# Design review: a minibinder against dihydroneopterin aldolase

The starting design was a 72-residue helical minibinder that rested its second and third helices against dihydroneopterin aldolase, an enzyme of folate biosynthesis.

Target sequence: MADRILVHRLAVFARHGVLPEEERLGQRFYISLECRLDLAPAGRSDDVAATVSYADLAEIALDIATNRRFALIEALAEAIAETCLARFPRIETIAVRIDKPSAPIPAVLDYAAIEIVRGRSDSVATTETR

Starting design: GKKYMTDKQLKKRVINVLKSAGLDQDSDEKDIQYLMKRIRDIHEQGVFESAEEAVKHLAKEQFGIEEIIEDQ

Structure prediction before any mutation:
């Protein structure tokens, strides 16, 4: 069980969605990140270089969510995950959750949401050959 | 009454929500009708006793607005 760094329910106003009204009006979203990595080196050394800054993670999520537009919140989450993994080699896996409380559904609910989990594919799957 | 609104009353509330969100200059009739329908659907589900509660819910959830600007 790997340690984790959390960014929980980062509020953002953005224009993601498939409907023209979503793009024109915008809505609030909440972004949560869970980055799994070994935190023992940072804990033992008290060295900021041995961890990943949750302020940097939040900045990436805000930048992508506010400066790009996606029809699907799955694509927003994918862009955030890909960027975080590329910039922070220490991250083993990242979970990205996007809450969309104003999803255009004719029902009262707290939110619709998606969550993706991404890791590094540099772990080579061994294929047995003859 | 407080439990329901006419379409005219609801449209006025939606326009005030859009003003509070800074969207009144950039929205059109389709945007207004979209929000009116969202509010009517919310109210018809029975979770809120009044149309005004449904308006406030949408304003907070979609736009982060705690206080709607009132036009006089």
């Amino acid at each position: 069980m790997a340690d984790r760094i959390l960014v929980h329910r980062l509020a953002v106003f953005a224009r993601h969605g498939v409907l023209p009204e979503e793009e024109r009006l915008g809505q609030r979203f909440y972004i949560s990140l869970e980055c799994r990595l070994d935190l023992a080196p940072a804990g033992r050394s008290d060295d900021v270089a041995a961890t990943v800054s949750y302020a940097d993670l939040a900045e990436i999520a805000l930048d992508i969510a506010t400066n790009r537009r996606f029809a699907l919140i799955e694509a927003l989450a994918e862009a955030i995950a890909e960027t975080c993994l590329a910039r922070f080699p220490r991250i083993e896996t990242i979970a990205v959750r996007i809450d969309k409380p104003s999803a255009p559904i004719p029902a009262v609910l707290d939110y619709a949401a998606i969550e993706i989990v991404r890791g590094r594919s540099d772990s080579v799957a061994t294929t047995e050959t003859r | 009454g407080k439990k329901y609104m006419t379409d005219k009353q609801l449209k006025k509330r939606v326009i005030n929500v859009l003003k509070s969100a800074g969207l009144d200059q950039d929205s059109d009739e389709k945007d207004i009708q979209y929000l009116m329908k969202r509010i009517r659907d919310i109210h018809e589900q029975g979770v809120f006793e009044s149309a005004e509660e449904a308006v406030k819910h949408l304003a907070k959830e979609q736009f982060g607005i705690e206080e709607i600007i009132e036009d006089q």

The binder's Leu23, Asp31, Tyr34, Leu35 and Phe63 gathered around target Leu25, while its Asp28 and Asp31 formed salt bridges with target Arg24. Farther along, helix 2 followed the target loop from Ser102 to Val108, and helix 3 met the target strand carrying Gln27 and Arg28. All structures and outcomes here were computed, and none was confirmed by experiment.

## 1. F63L+G64L

Binder Phe63, ending helix 3, lay against target Phe13 and Leu25, and the adjoining Gly64 grazed target Arg28. With leucine at both positions, predicted affinity decreased, and the starting design remained the current lead. Leu64 reached target Phe13 and Arg28, but Leu63 lost Leu25, suggesting that the added packing could not replace the aromatic ring.

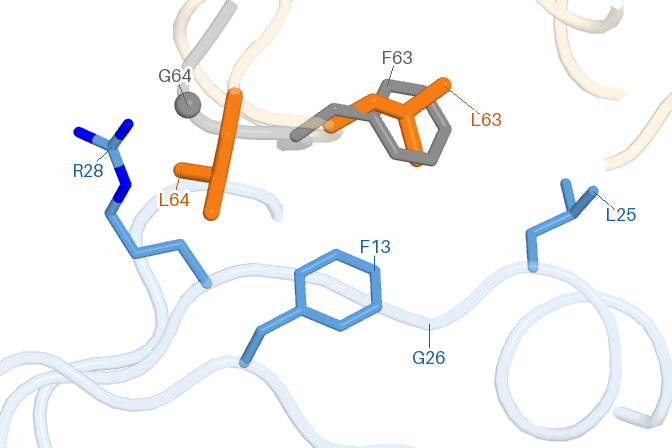
F63L+G64L near target Phe13, Leu25 and Arg28, with old side chains in gray, new ones in orange and target residues in blue. Dashes in these pictures mark polar contacts in a single prediction; the text counts only contacts that most of the models share.

## 2. K30E+L58F

Binder Lys30 in helix 2 brushed target Glu21, while Leu58 in helix 3 had no lasting contact. The pair was predicted to be helpful and became the current lead. Glu30 formed a salt bridge with target Arg24, Phe58 only skimmed target Ser102, and binder Arg38 gained a hydrogen bond to that serine. The charge reversal plausibly helped, although it was not tested alone.

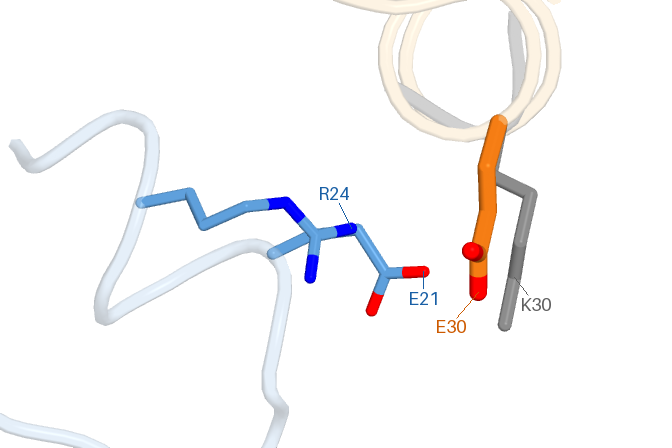
K30E beside target Glu21 and Arg24.

## 3. D31I+E52M+F58L

Binder Asp31 paired with target Arg24 and leaned on Leu25; in helix 3, Glu52 had no steady partner and Phe58 grazed target Ser102. The combination was predicted to be harmful and was dropped. Ile31 touched target Glu21, Arg24 and Leu25 without the salt bridge, and the other new residues added no contacts. A hydrophobic group among charges may have fitted poorly, or losing Phe58 may have mattered.

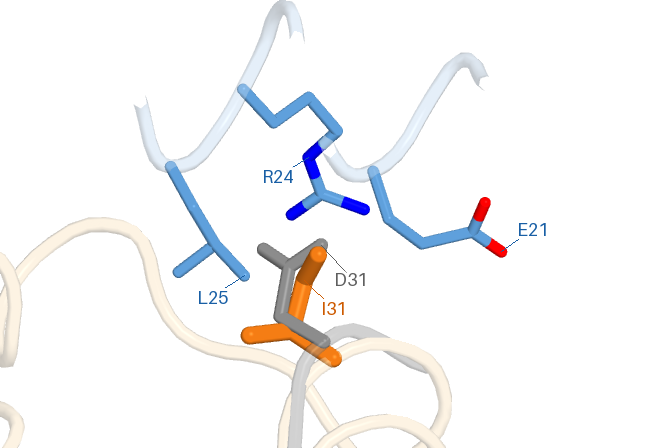
D31I among target Glu21, Arg24 and Leu25.

## 4. M5F+D26I+S27A

These mutations fell in binder loops, where Met5 and Asp26 had no consistent contact in the current lead and Ser27 lightly touched target Leu25. Predicted affinity increased, and all three were carried forward. Ile26 just reached target Arg24, Ala27 still brushed Leu25, and Phe5 found no partner. These contacts do not explain the gain.

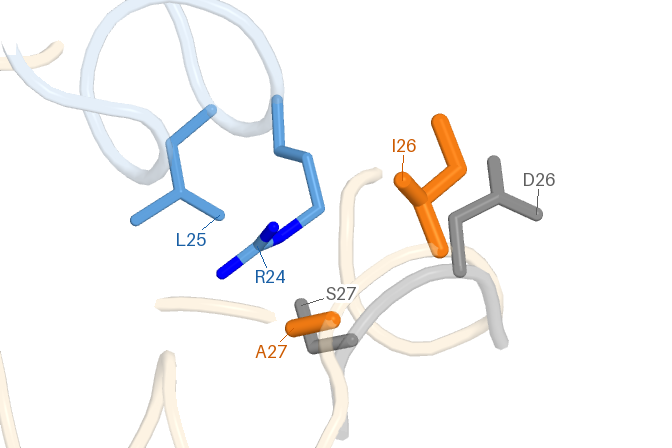
D26I+S27A near target Arg24 and Leu25.

## 5. D31Q+E61Y

Binder Asp31 bridged to target Arg24 while sitting near the like-charged Glu21, and Glu61 in helix 3 rested on target Pro101. Predicted affinity decreased sharply, so neither mutation was kept. Gln31 retained its packing but not the salt bridge, Tyr61 met target Pro101 and Asp110, and binder Tyr34 lost target Leu19. Either the lost charge or the bulky ring could have been responsible.

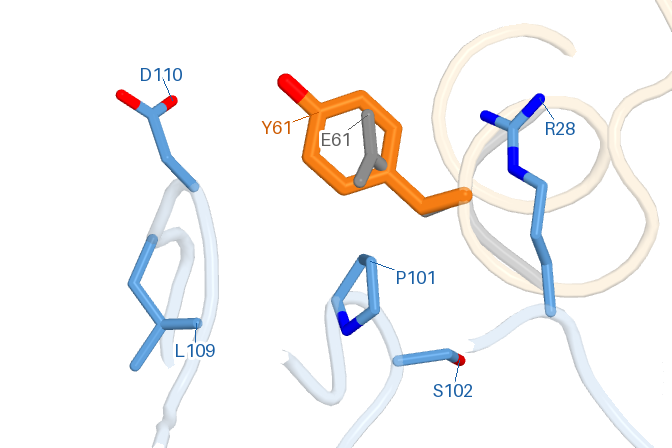
E61Y near target Pro101, Leu109 and Asp110.

## 6. Y34H+R38W+Q45F

Along binder helix 2, Tyr34 covered target Leu19, Glu21 and Leu25, Arg38 hydrogen-bonded to target Ser102 and Ala103, and Gln45 bonded to the backbone of target Pro106. Replacing them was predicted to be severely damaging, and the current lead stood. The binder could no longer be placed reliably, perhaps because several anchors had gone at once.

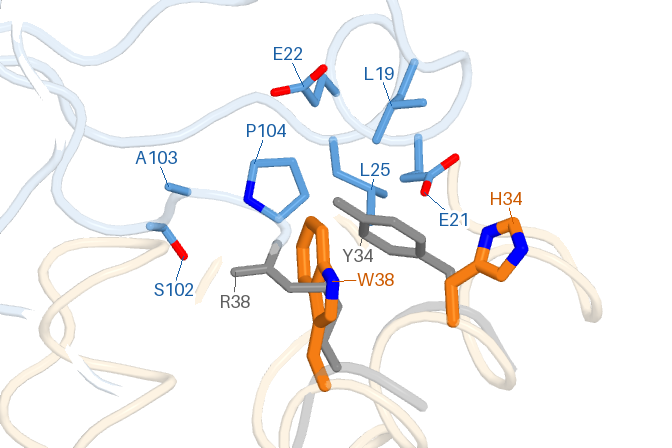
Y34H+R38W with target Leu19, Leu25, Ser102 and Pro104.

## 7. Q62F

Binder Gln62 in helix 3 hydrogen-bonded to target Ser102 and the Gly26 backbone, and its main chain paired with that of target Arg28. This single mutation was predicted to be very harmful and was discarded. Phe62 preserved the main-chain pairing and the packing against target Gln27 and Ser102, but the side-chain hydrogen bonds disappeared. The site therefore appeared to need a polar group as well as bulk.

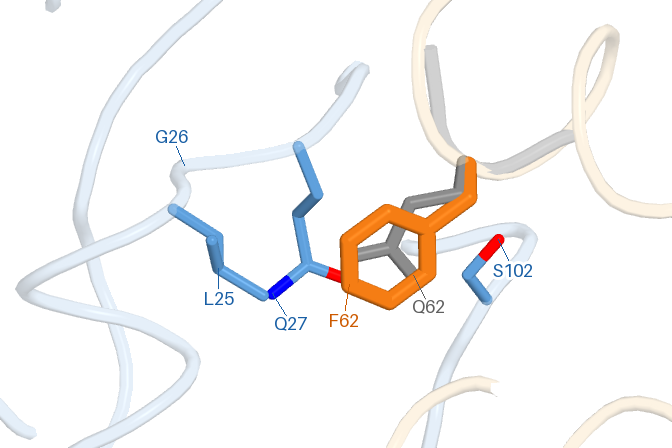
Q62F beside target Gly26, Gln27 and Ser102.

## 8. Q45E+F58Y

Binder Gln45 bonded to the target's Pro106 backbone and lay along Ala107 and Val108, while binder Phe58 skimmed target Ser102. A large decrease in predicted affinity left the current lead unchanged. Glu45 retained only a glancing contact with target Val108, whereas Tyr58 touched no more than its predecessor. Glutamate cannot normally donate a hydrogen bond to a backbone carbonyl, a plausible cause, though the tyrosine may have contributed.

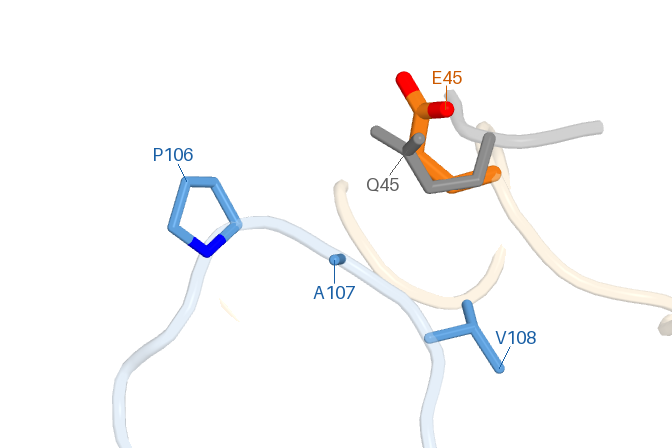
Q45E alongside target Pro106, Ala107 and Val108.

## 9. D31G

Binder Asp31 sat against target Arg24 and Leu25, forming a salt bridge with the former. Removing its side chain was predicted to be harmless but brought no gain, so aspartate stayed. Gly31 made only faint contacts, and binder Asp28 picked up a salt bridge to target Arg24. That apparent compensation suggests that losing Asp31 alone need not explain trials 3 and 5.

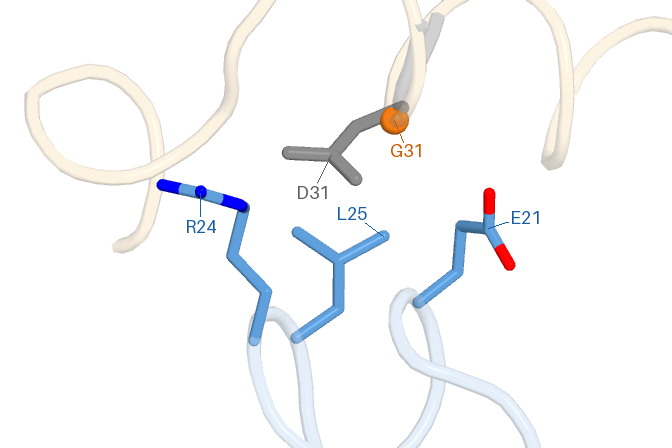
D31G near target Glu21, Arg24 and Leu25.

## 10. L35F+F48V

Binder Leu35 in helix 2 pressed on target Leu25, and Phe48 in the following loop pressed on target Val108. Predicted affinity decreased steeply, and the pair was set aside. No dependable binding arrangement emerged. Crowding at position 35 and a cavity at 48 are both possible, but neither was tested separately.

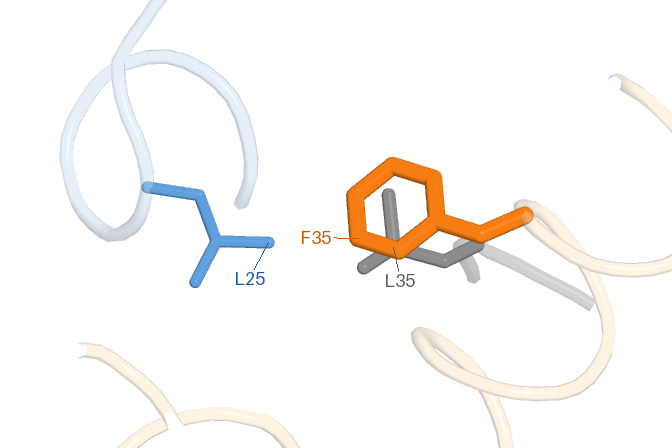
L35F next to target Leu25.

## 11. L23F+Y34F

Binder loop residue Leu23 touched target Leu25, and binder Tyr34 spanned target Leu19, Glu21 and Leu25. The mutations were predicted to be damaging and were not retained. Both phenylalanines kept the same partners, so the contacts leave this result unexplained.

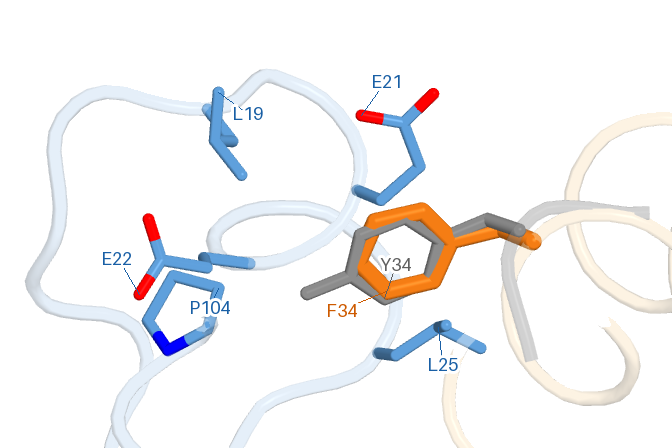
Y34F among target Leu19, Glu21 and Leu25.

## 12. V47L

Binder Val47, in the loop after helix 2, rested against target Val108. Leucine was predicted to be tolerated, with no clear benefit, and the current lead kept valine. Leu47 met the same target residue, suggesting room for a slightly larger aliphatic group.

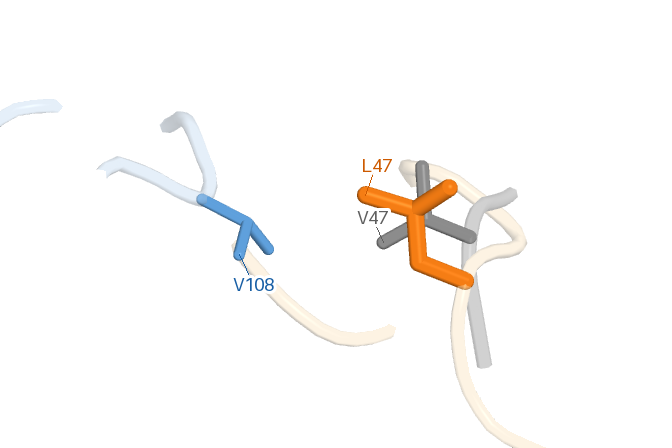
V47L beside target Val108.

## 13. F63Y+G64F

Binder Phe63 contacted target Phe13 and Leu25, while Gly64 scarcely reached target Arg28. Predicted affinity decreased greatly, and both mutations were dropped. Phe64 spread over target Ala11, Val12, Phe13 and Arg28, but Tyr63 lost Leu25. As in trial 1, extra packing at 64 accompanied a poorer prediction; the binder may need glycine's flexibility there, an unaltered Phe63, or both.

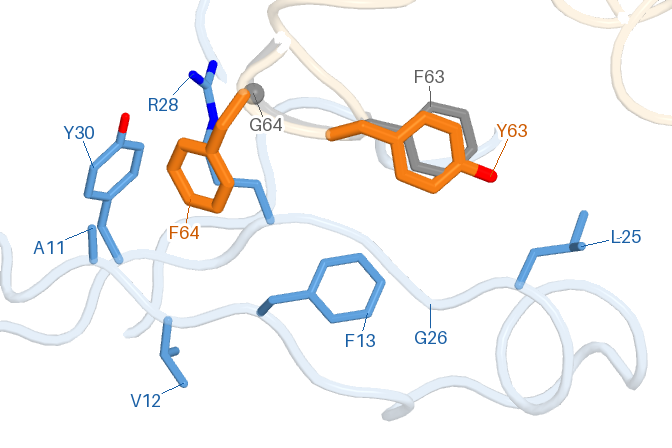
F63Y+G64F near target Ala11, Val12, Phe13, Leu25 and Arg28.

## 14. L18F+Y34F+F48Y

In the binder, Leu18 of helix 1 grazed target Leu25, Tyr34 lay firmly against it, and Phe48 met target Val108. The set was predicted to be strongly damaging and was not adopted. Phe18 gained a hold on target Leu25 as binder Phe34 and Leu35 lost theirs, and Tyr48 slipped off Val108. The new ring at 18 may have displaced its neighbors, while a hydroxyl at 48 may have suited the nonpolar patch poorly.

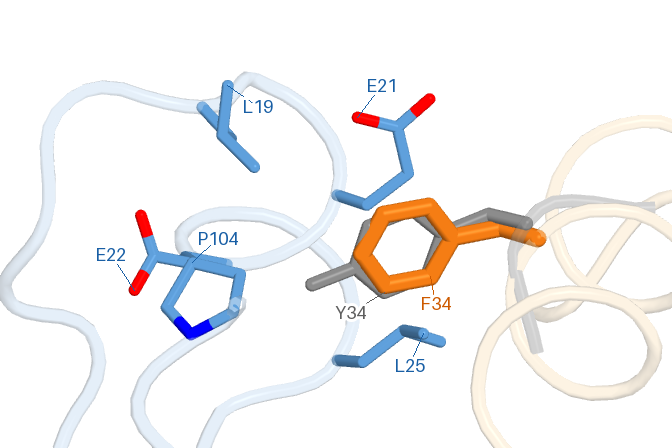
Y34F with target Leu19, Glu21 and Leu25.

## 15. E61K

Binder Glu61 in helix 3 touched only target Pro101. Reversing its charge was predicted to be advantageous, and this design became the current lead. Lys61 hydrogen-bonded to the backbone of target Pro101, Leu109 and Asp110. Its ammonium group probably supplied the donors that these carbonyls could use, and a positive charge would also suit the nearby aspartate.

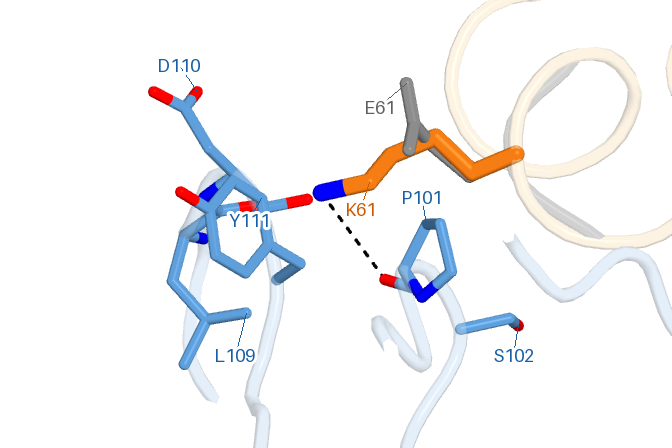
E61K among target Pro101, Leu109 and Asp110.

## 16. R38W

Binder Arg38 hydrogen-bonded to target Ser102 and Ala103 while lying across Pro104. With tryptophan, predicted affinity decreased markedly, so arginine stayed. Trp38 covered the same stretch and bonded to the backbone of target Ile105, but the original hydrogen bonds vanished and binder Tyr34 lost target Leu25. The indole apparently could not replace the guanidinium's array of donors.

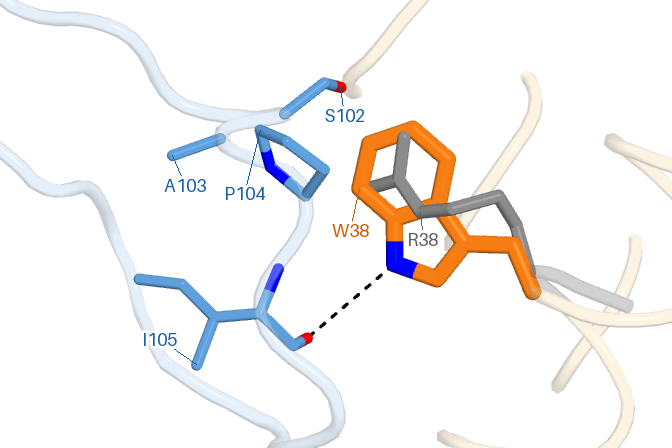
R38W against target Ser102, Ala103, Pro104 and Ile105.

## 17. E30D+F48L+F63L

Binder Glu30 paired with target Arg24, while binder Phe48 and Phe63 rested on target Val108 and Phe13, respectively. Shrinking all three was predicted to be highly harmful, and the current lead was retained. Asp30 lost the salt bridge, probably for lack of reach. The leucines kept their partners but may have filled the space less well than the rings.

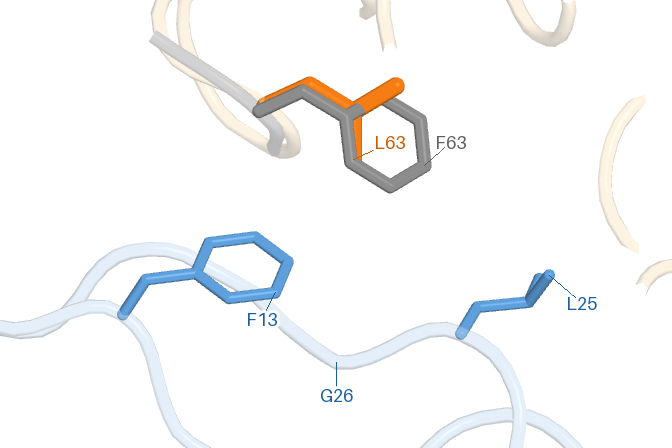
F63L near target Phe13, Leu25 and Gly26.

## 18. I26V+F48I+K61G

Binder Ile26 brushed target Arg24, Phe48 met target Val108, and Lys61 bonded to the target backbone at Pro101, Leu109 and Asp110. Predicted affinity decreased, and the mutations were discarded. Val26 had no steady contact, Ile48 still met Val108, and Gly61 lost the lysine's hydrogen bonds. That loss likely contributed, in keeping with trial 15.

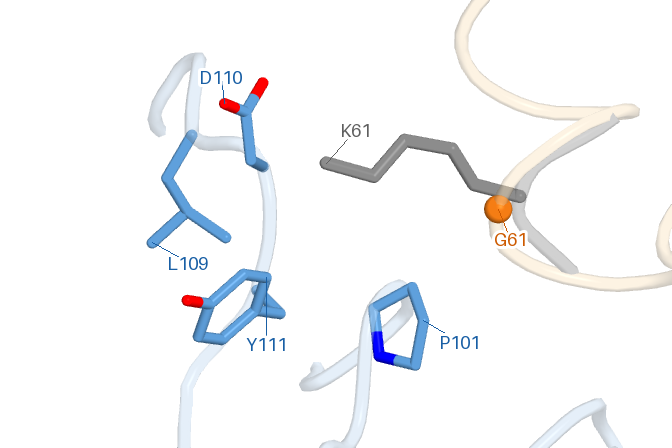
K61G near target Pro101, Leu109 and Asp110.

## The final design and what the target favors

The best design came from trial 15 and carried M5F+D26I+S27A+K30E+L58F+E61K. Its predicted affinity was far above that of the start, and its interface was modelled with confidence.

Final design: GKKYFTDKQLKKRVINVLKSAGLDQIADEEDIQYLMKRIRDIHEQGVFESAEEAVKHFAKKQFGIEEIIEDQ

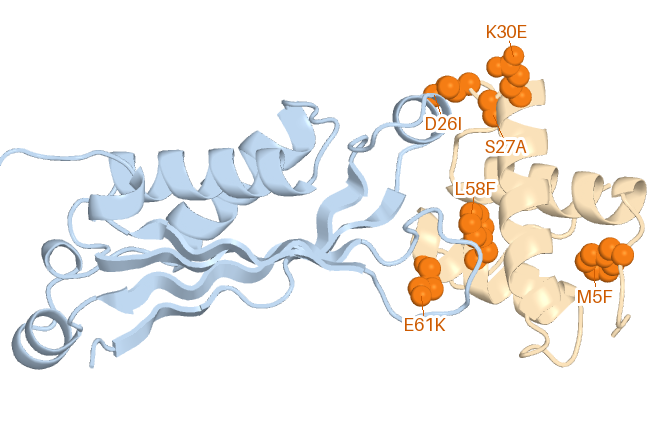
The final complex, with the target in pale blue, the binder in pale orange and side chains that differ from the start as orange spheres.

The predictions favored hydrogen-bond donors facing the target's loop backbone. Single mutations supported the binder's Arg38, Lys61 and Gln62, and less direct evidence supported Gln45. They also favored acidic side chains within reach of target Arg24, with glutamate at binder position 30, although Asp31 was dispensable when a neighbor stepped in.

For packing, the favored arrangement kept binder Leu23, Tyr34 and Leu35 around target Leu25, binder Phe63 on target Phe13, and binder Phe48 with valine or leucine at 47 on target Val108. The predictions argued against aromatic replacements for the donors at 38 and 62. From combined mutations only, they also discouraged an acid at 45, larger rings crowding target Leu25, and replacing the binder's Phe63 and Gly64, even when new contacts appeared.